Biochemist: Which surface of the target does this nanobody cover?

Structural biologist: The C-terminal end of a DUF4406 domain-containing protein from Collinsella: a strand, the helix after it and a short tail. All structures and binding outcomes here are predictions, with no affinity measurements behind them.

Biochemist: The target sequence is MNLYIIGPVTGKPGLNREAFAEARAELVAAGYNARIPHDFIPEDAAHEQAMRMSLHNMLDNADGVALLDGWIGSEGALTEYEVARACGIKMLDVRSWVEFAKAVR

The starting nanobody is QVQLQESGGGLVQPGGSLTLSCAASGYTSDIFVMGWFRQAPGKENEGVAAINILFDITTYADSVKGRFTISRDNAKDTVYLRMNSLKPEDTAIYYCASSLWPFPRAGEYDYWGQGTQVTVSS

Numbering each chain sequentially, rather than by an antibody scheme, what touches what?

Structural biologist: Binder V33, N52, I57, T59 and F103 gather around target F100 on the helix. CDR2 also covers target K90 and L92 on the strand, while CDR3 reaches the tail.

Biochemist: Round 1 is F103→L in CDR3, replacing a ring that rests on target S96, E99 and F100. Is that positive, negative or null for affinity?

Structural biologist: Negative, by prediction. Leucine keeps only target F100, although binder A106 gains a backbone hydrogen bond to target K102. A flat ring probably covers more of this helix.

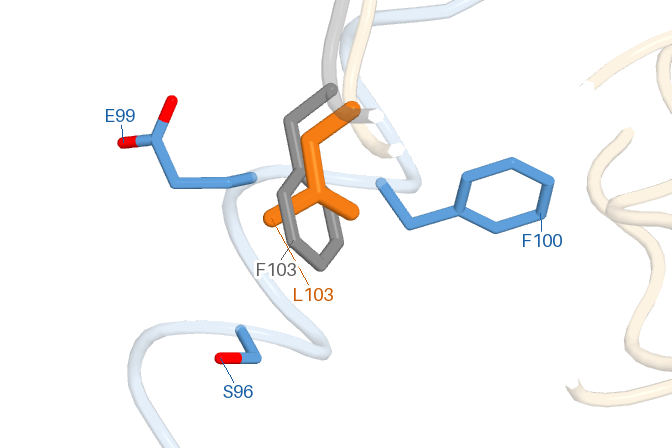
F103→L beside target S96, E99 and F100, with the old side chain gray, the new one orange and target residues blue. The close-ups each come from a single predicted structure, whose polar contacts are dashed; the discussion ignores those that don't recur across predictions.

Biochemist: Round 2 combines N52→F, I57→R and F103→V. All three original residues touch target F100, and I57 also meets target K90, L92 and W97. Is it worth pursuing?

Structural biologist: No, predicted binding is far worse, and no reliable binding orientation emerges. Crowding, charge on a greasy patch or the lost ring could each contribute.

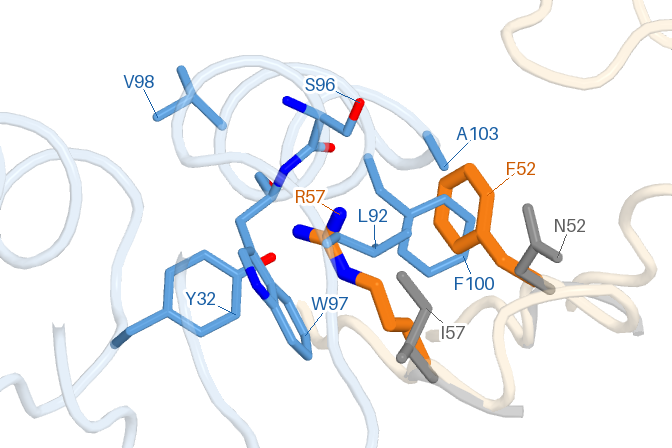
I57→R and N52→F laid onto the earlier pose, near target L92, W97 and F100.

Biochemist: Round 3 is F103→I alone, at the ring lying against target S96, E99 and F100. Does it tend to improve or spoil binding?

Structural biologist: It is predicted to spoil it badly, leaving the nanobody's placement uncertain. Isoleucine branches near the backbone and probably cannot mimic an aromatic face.

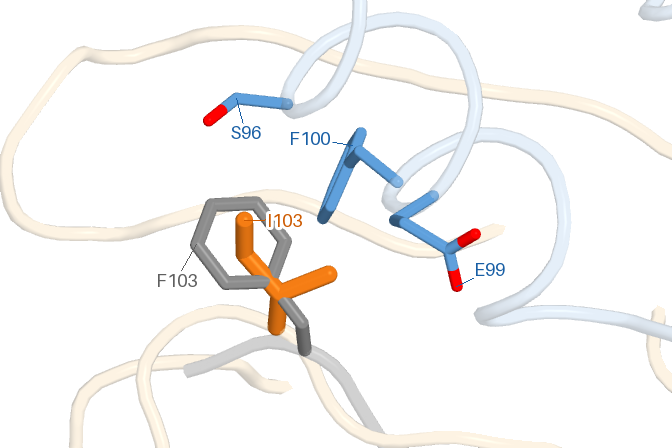
F103→I with target S96, E99 and F100.

Biochemist: Round 4 brings D56→L, F103→W and Y109→D. Binder D56 forms a salt bridge with target K90, F103 lies on the helix, and Y109 hydrogen-bonds to the backbone of target A103. How well does it bind afterwards?

Structural biologist: Less well, as modelled, with no dependable picture of the contacts. The replacements may remove two polar links, so tryptophan cannot be singled out.

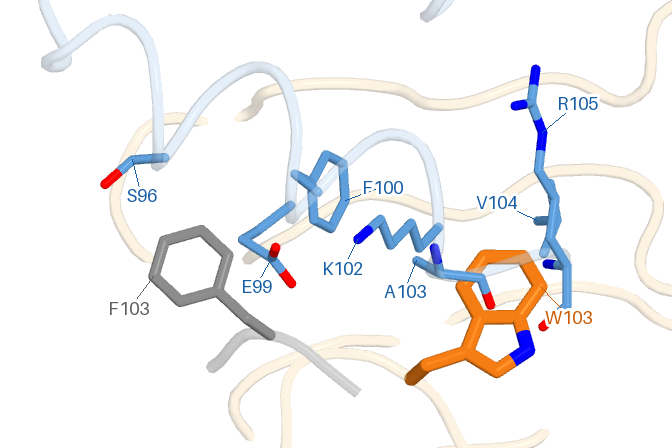
F103→W laid onto the earlier pose, near target S96, E99, F100 and K102.

Biochemist: Round 5 is I57→V in CDR2, where isoleucine touches target K90, L92, W97 and F100. True or false: it costs some binding.

Structural biologist: False; predicted binding is retained. Valine reaches the same residues, so the extra carbon seems dispensable. Without a gain, the starting design remains our baseline.

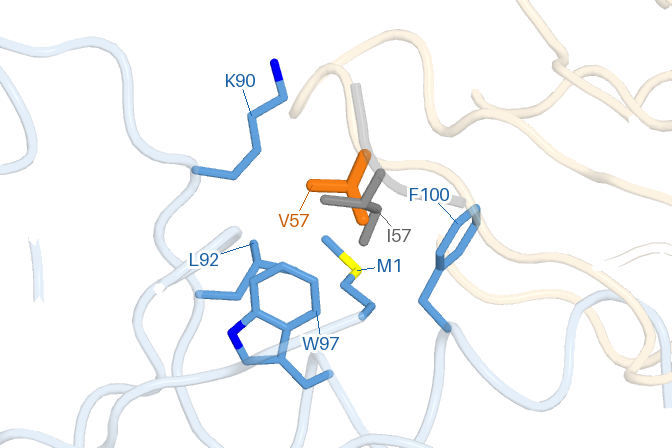
I57→V among target K90, L92, W97 and F100.

Biochemist: Round 6 is W101→S, at a CDR3 position with no lasting target contact. Positive, negative or null?

Structural biologist: Null, the prediction says. Serine makes no lasting contact either, which may explain why so large a size change is tolerated. The baseline stays.

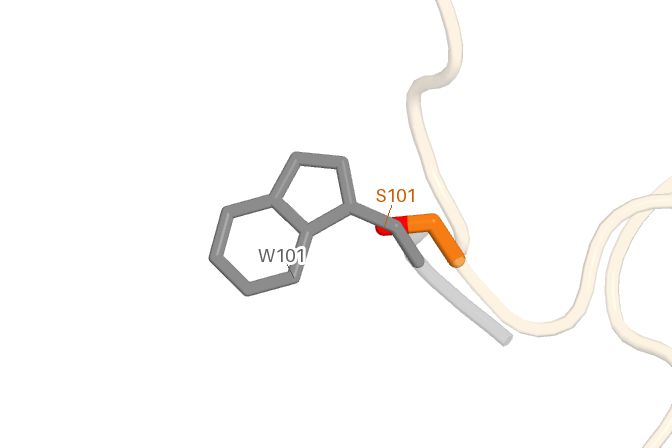
W101→S, with no target residue close enough to draw.

Biochemist: Round 7 joins N52→L, W101→S and F103→Y. Binder N52 touches target F100, W101 has no steady partner, and F103 covers target S96, E99 and F100. Is this variant worth pursuing?

Structural biologist: Yes, it is predicted to bind better, and all three replacements enter the baseline. Tyrosine keeps the ring's contacts and adds a hydrogen bond to target S96, while leucine offers target F100 a nonpolar neighbour. Binder D56 trades packing against target K90 for a backbone hydrogen bond, and binder K65 no longer sits near the like-charged target R105. Since W101→S alone is neutral, leucine, tyrosine or both probably supply the gain.

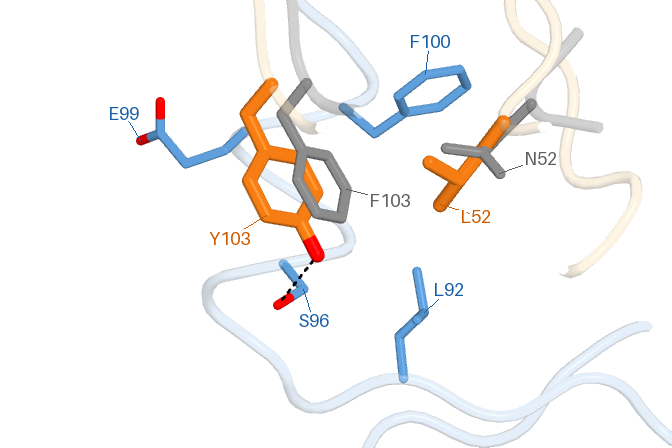
F103→Y and N52→L with target L92, S96, E99 and F100.

Biochemist: Round 8 applies I57→V to this baseline, where isoleucine still meets target K90, L92, W97 and F100. Does it improve or spoil binding?

Structural biologist: Neither, it seems from the prediction. Those contacts persist, and binder T59 gains a hydrogen bond to the backbone of target A101 without evident benefit. Isoleucine stays.

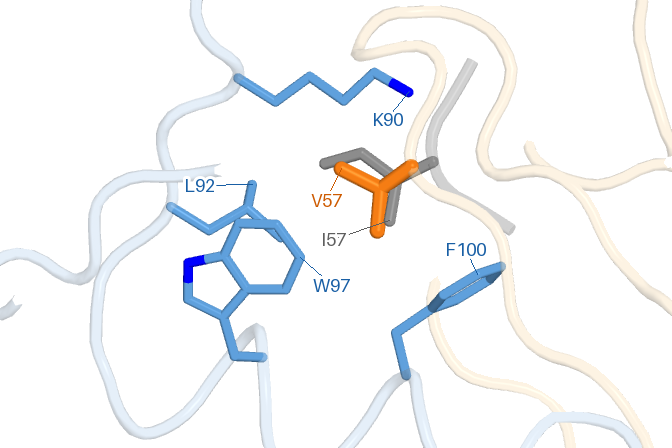
I57→V with target K90, L92, W97 and F100.

Biochemist: Round 9 has D56→G, P102→V and R105→K. The backbone of binder D56 bonds to target K90, binder P102 grazes target F100, and binder R105 lies against target K102 despite their like charges. How well does the variant bind?

Structural biologist: Far less well, by prediction. Glycine only brushes target K90, valine has no steady partner, and lysine stays against target K102. Binder F55 loses target L92, and binder K65 again nears target R105. Losing proline may loosen CDR3, but the contacts don't identify a cause.

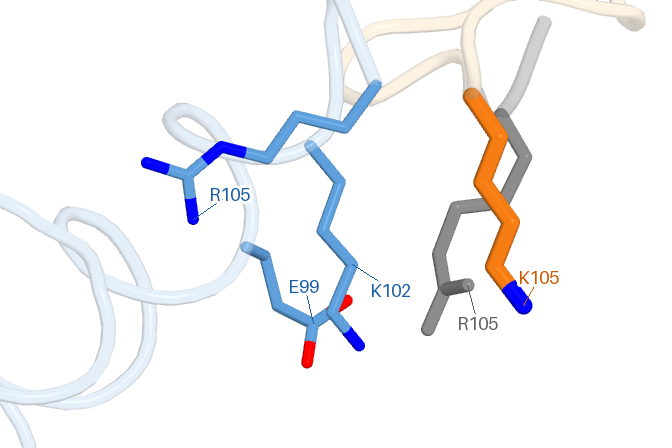
Binder R105→K with target E99, K102 and R105.

Biochemist: Round 10 is L52→Y, at the CDR2 leucine resting on target F100. True or false: binding suffers.

Structural biologist: True, the predicted loss is large, and no trustworthy arrangement of the complex emerges. The space beside target F100 probably fits asparagine or leucine but not a bulky ring.

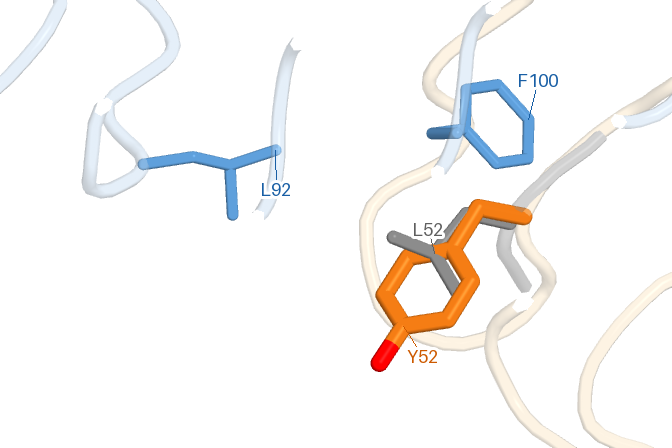
L52→Y beside target L92 and F100.

Biochemist: Round 11 combines L52→F, I57→V and P102→D. Binder L52 contacts target F100, I57 spans strand and helix, and P102 skims target F100. How do you rate it for affinity?

Structural biologist: Strongly negative in the prediction, with the new contacts unresolved. I57→V alone is tolerated, so suspicion falls on another ring at binder position 52, the exchange of proline for aspartate, or both.

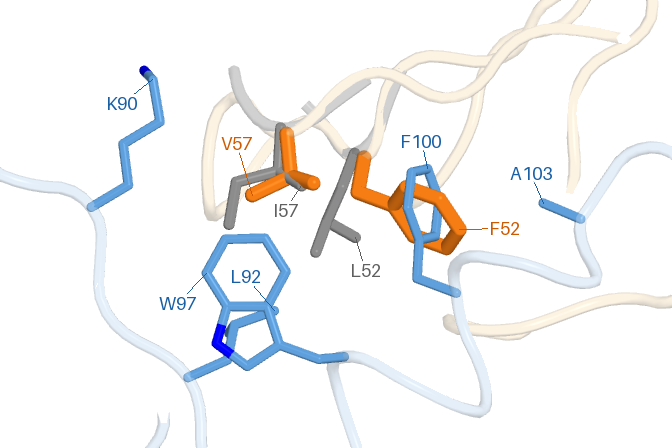
I57→V and L52→F laid onto the earlier pose, near target K90, L92, W97 and F100.

Biochemist: Round 12 isolates D56→G, where the binder backbone hydrogen-bonds to target K90. Worth pursuing?

Structural biologist: Not for binding; that is predicted to be about unchanged, so aspartate stays. Glycine has no steady target contact, suggesting the link matters little. The loss in round 9 therefore probably involves P102→V, R105→K or their combination with glycine.

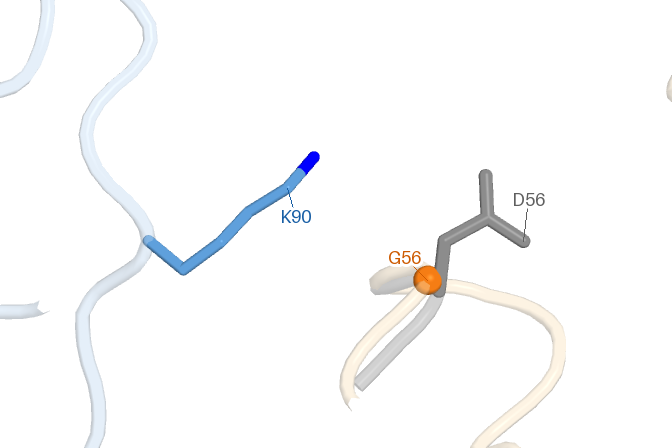
D56→G beside target K90.

Biochemist: Round 13 is V33→D in CDR1, where valine sits against target F100. Does that tend to help or harm binding?

Structural biologist: It is expected to harm it greatly, and the nanobody cannot be placed with confidence. Burying a carboxylate against phenylalanine would strip away its water without supplying a polar partner.

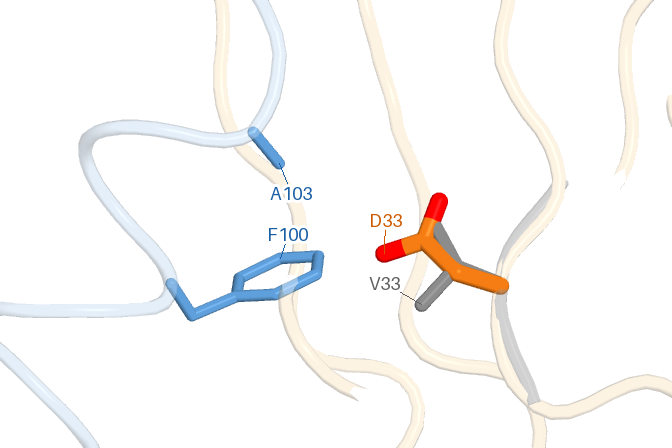
V33→D laid onto the earlier pose, near target F100 and A103.

Biochemist: Round 14 is A50→F in CDR2. Alanine makes only glancing contact with target F100, A103 and V104. How well does the nanobody bind afterwards?

Structural biologist: Far less well, as computed, with no clear docking position. Light contact need not mean spare room: alanine probably occupies a gap too tight for a ring.

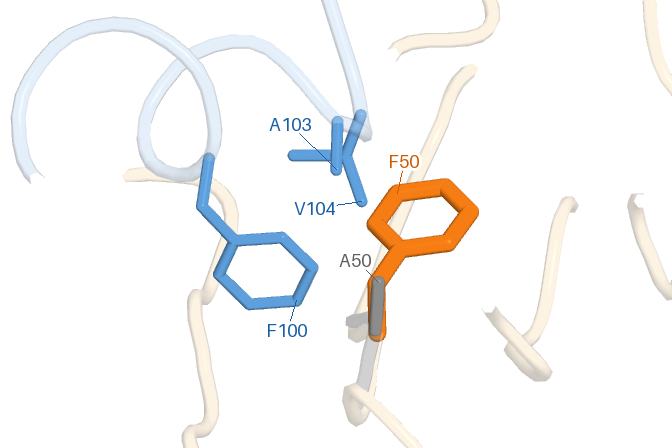
A50→F laid onto the earlier pose, near target F100, A103 and V104.

Biochemist: Round 15 brings L52→Y, T58→D and Y103→E. Binder L52 rests on target F100, T58 grazes it, and Y103 covers the helix while bonding to target S96. True or false: this costs binding.

Structural biologist: True, much of the predicted binding is lost, and the geometry is uncertain. L52→Y alone already does great damage, so the cost of the two acids cannot be separated out.

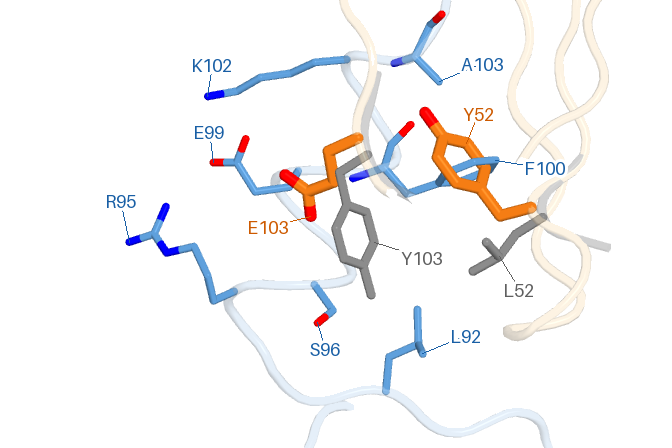
Y103→E and L52→Y laid onto the earlier pose, near target L92, S96, E99 and F100.

Biochemist: Round 16 is F32→P in CDR1, where phenylalanine has no persistent target contact. Positive, negative or null?

Structural biologist: Positive, by prediction, and it joins the baseline. Proline has no persistent contact either, though binder T59 gains a hydrogen bond to the backbone of target A101. That bond also appears without benefit in round 8, so the contacts don't explain the gain. Proline might stiffen the loop beside binder V33.

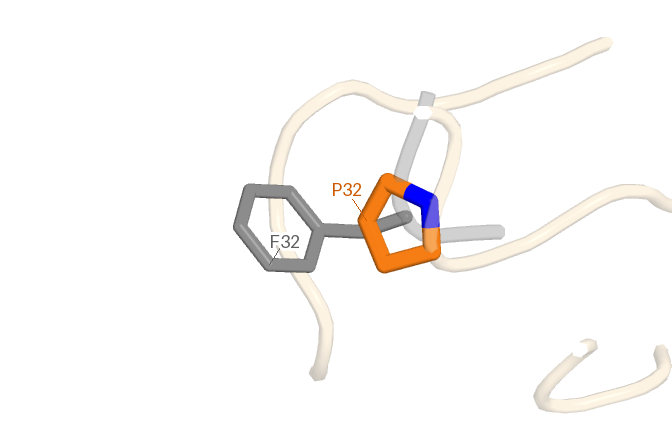
F32→P, with no target residue close enough to draw.

Biochemist: Which design is best overall?

Structural biologist: The one carrying F32→P, N52→L, W101→S and F103→Y. It is predicted to bind far better than the start, with moderate confidence in the modelled interface.

Its sequence is QVQLQESGGGLVQPGGSLTLSCAASGYTSDIPVMGWFRQAPGKENEGVAAILILFDITTYADSVKGRFTISRDNAKDTVYLRMNSLKPEDTAIYYCASSLSPYPRAGEYDYWGQGTQVTVSS

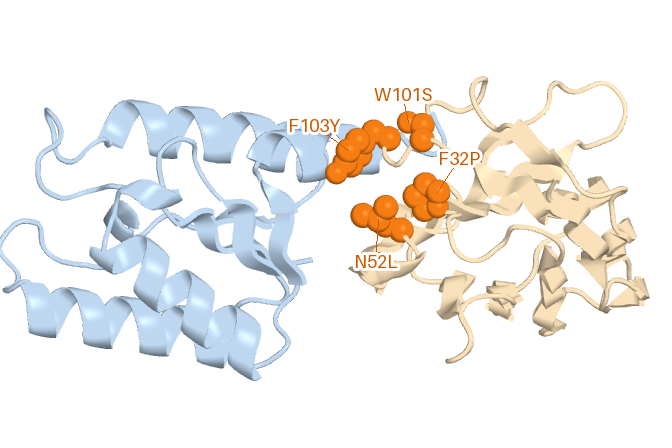
The whole final complex, with the target pale blue, the binder pale orange and side chains that differ from the start as orange spheres.

Biochemist: So what does this target want from a binder?

Structural biologist: The predictions favor a snug nonpolar cradle around target F100. On the binder, that means valine at 33, a small residue at 50, leucine at 52, isoleucine or valine at 57, and an aromatic ring at 103, where tyrosine can also bond to target S96. The support for that leucine and tyrosine comes from their arrival together. Binder T59, A106 and Y109 add hydrogen bonds to the target's backbone, and proline is favored at binder position 32.

Binder position 56 tolerates glycine and 101 tolerates serine, while keeping binder P102 and R105 is prudent, though they change only in combinations. The predictions argue against an acid at binder position 33, bulky rings at 50 or 52, and aliphatic replacements for the ring at 103.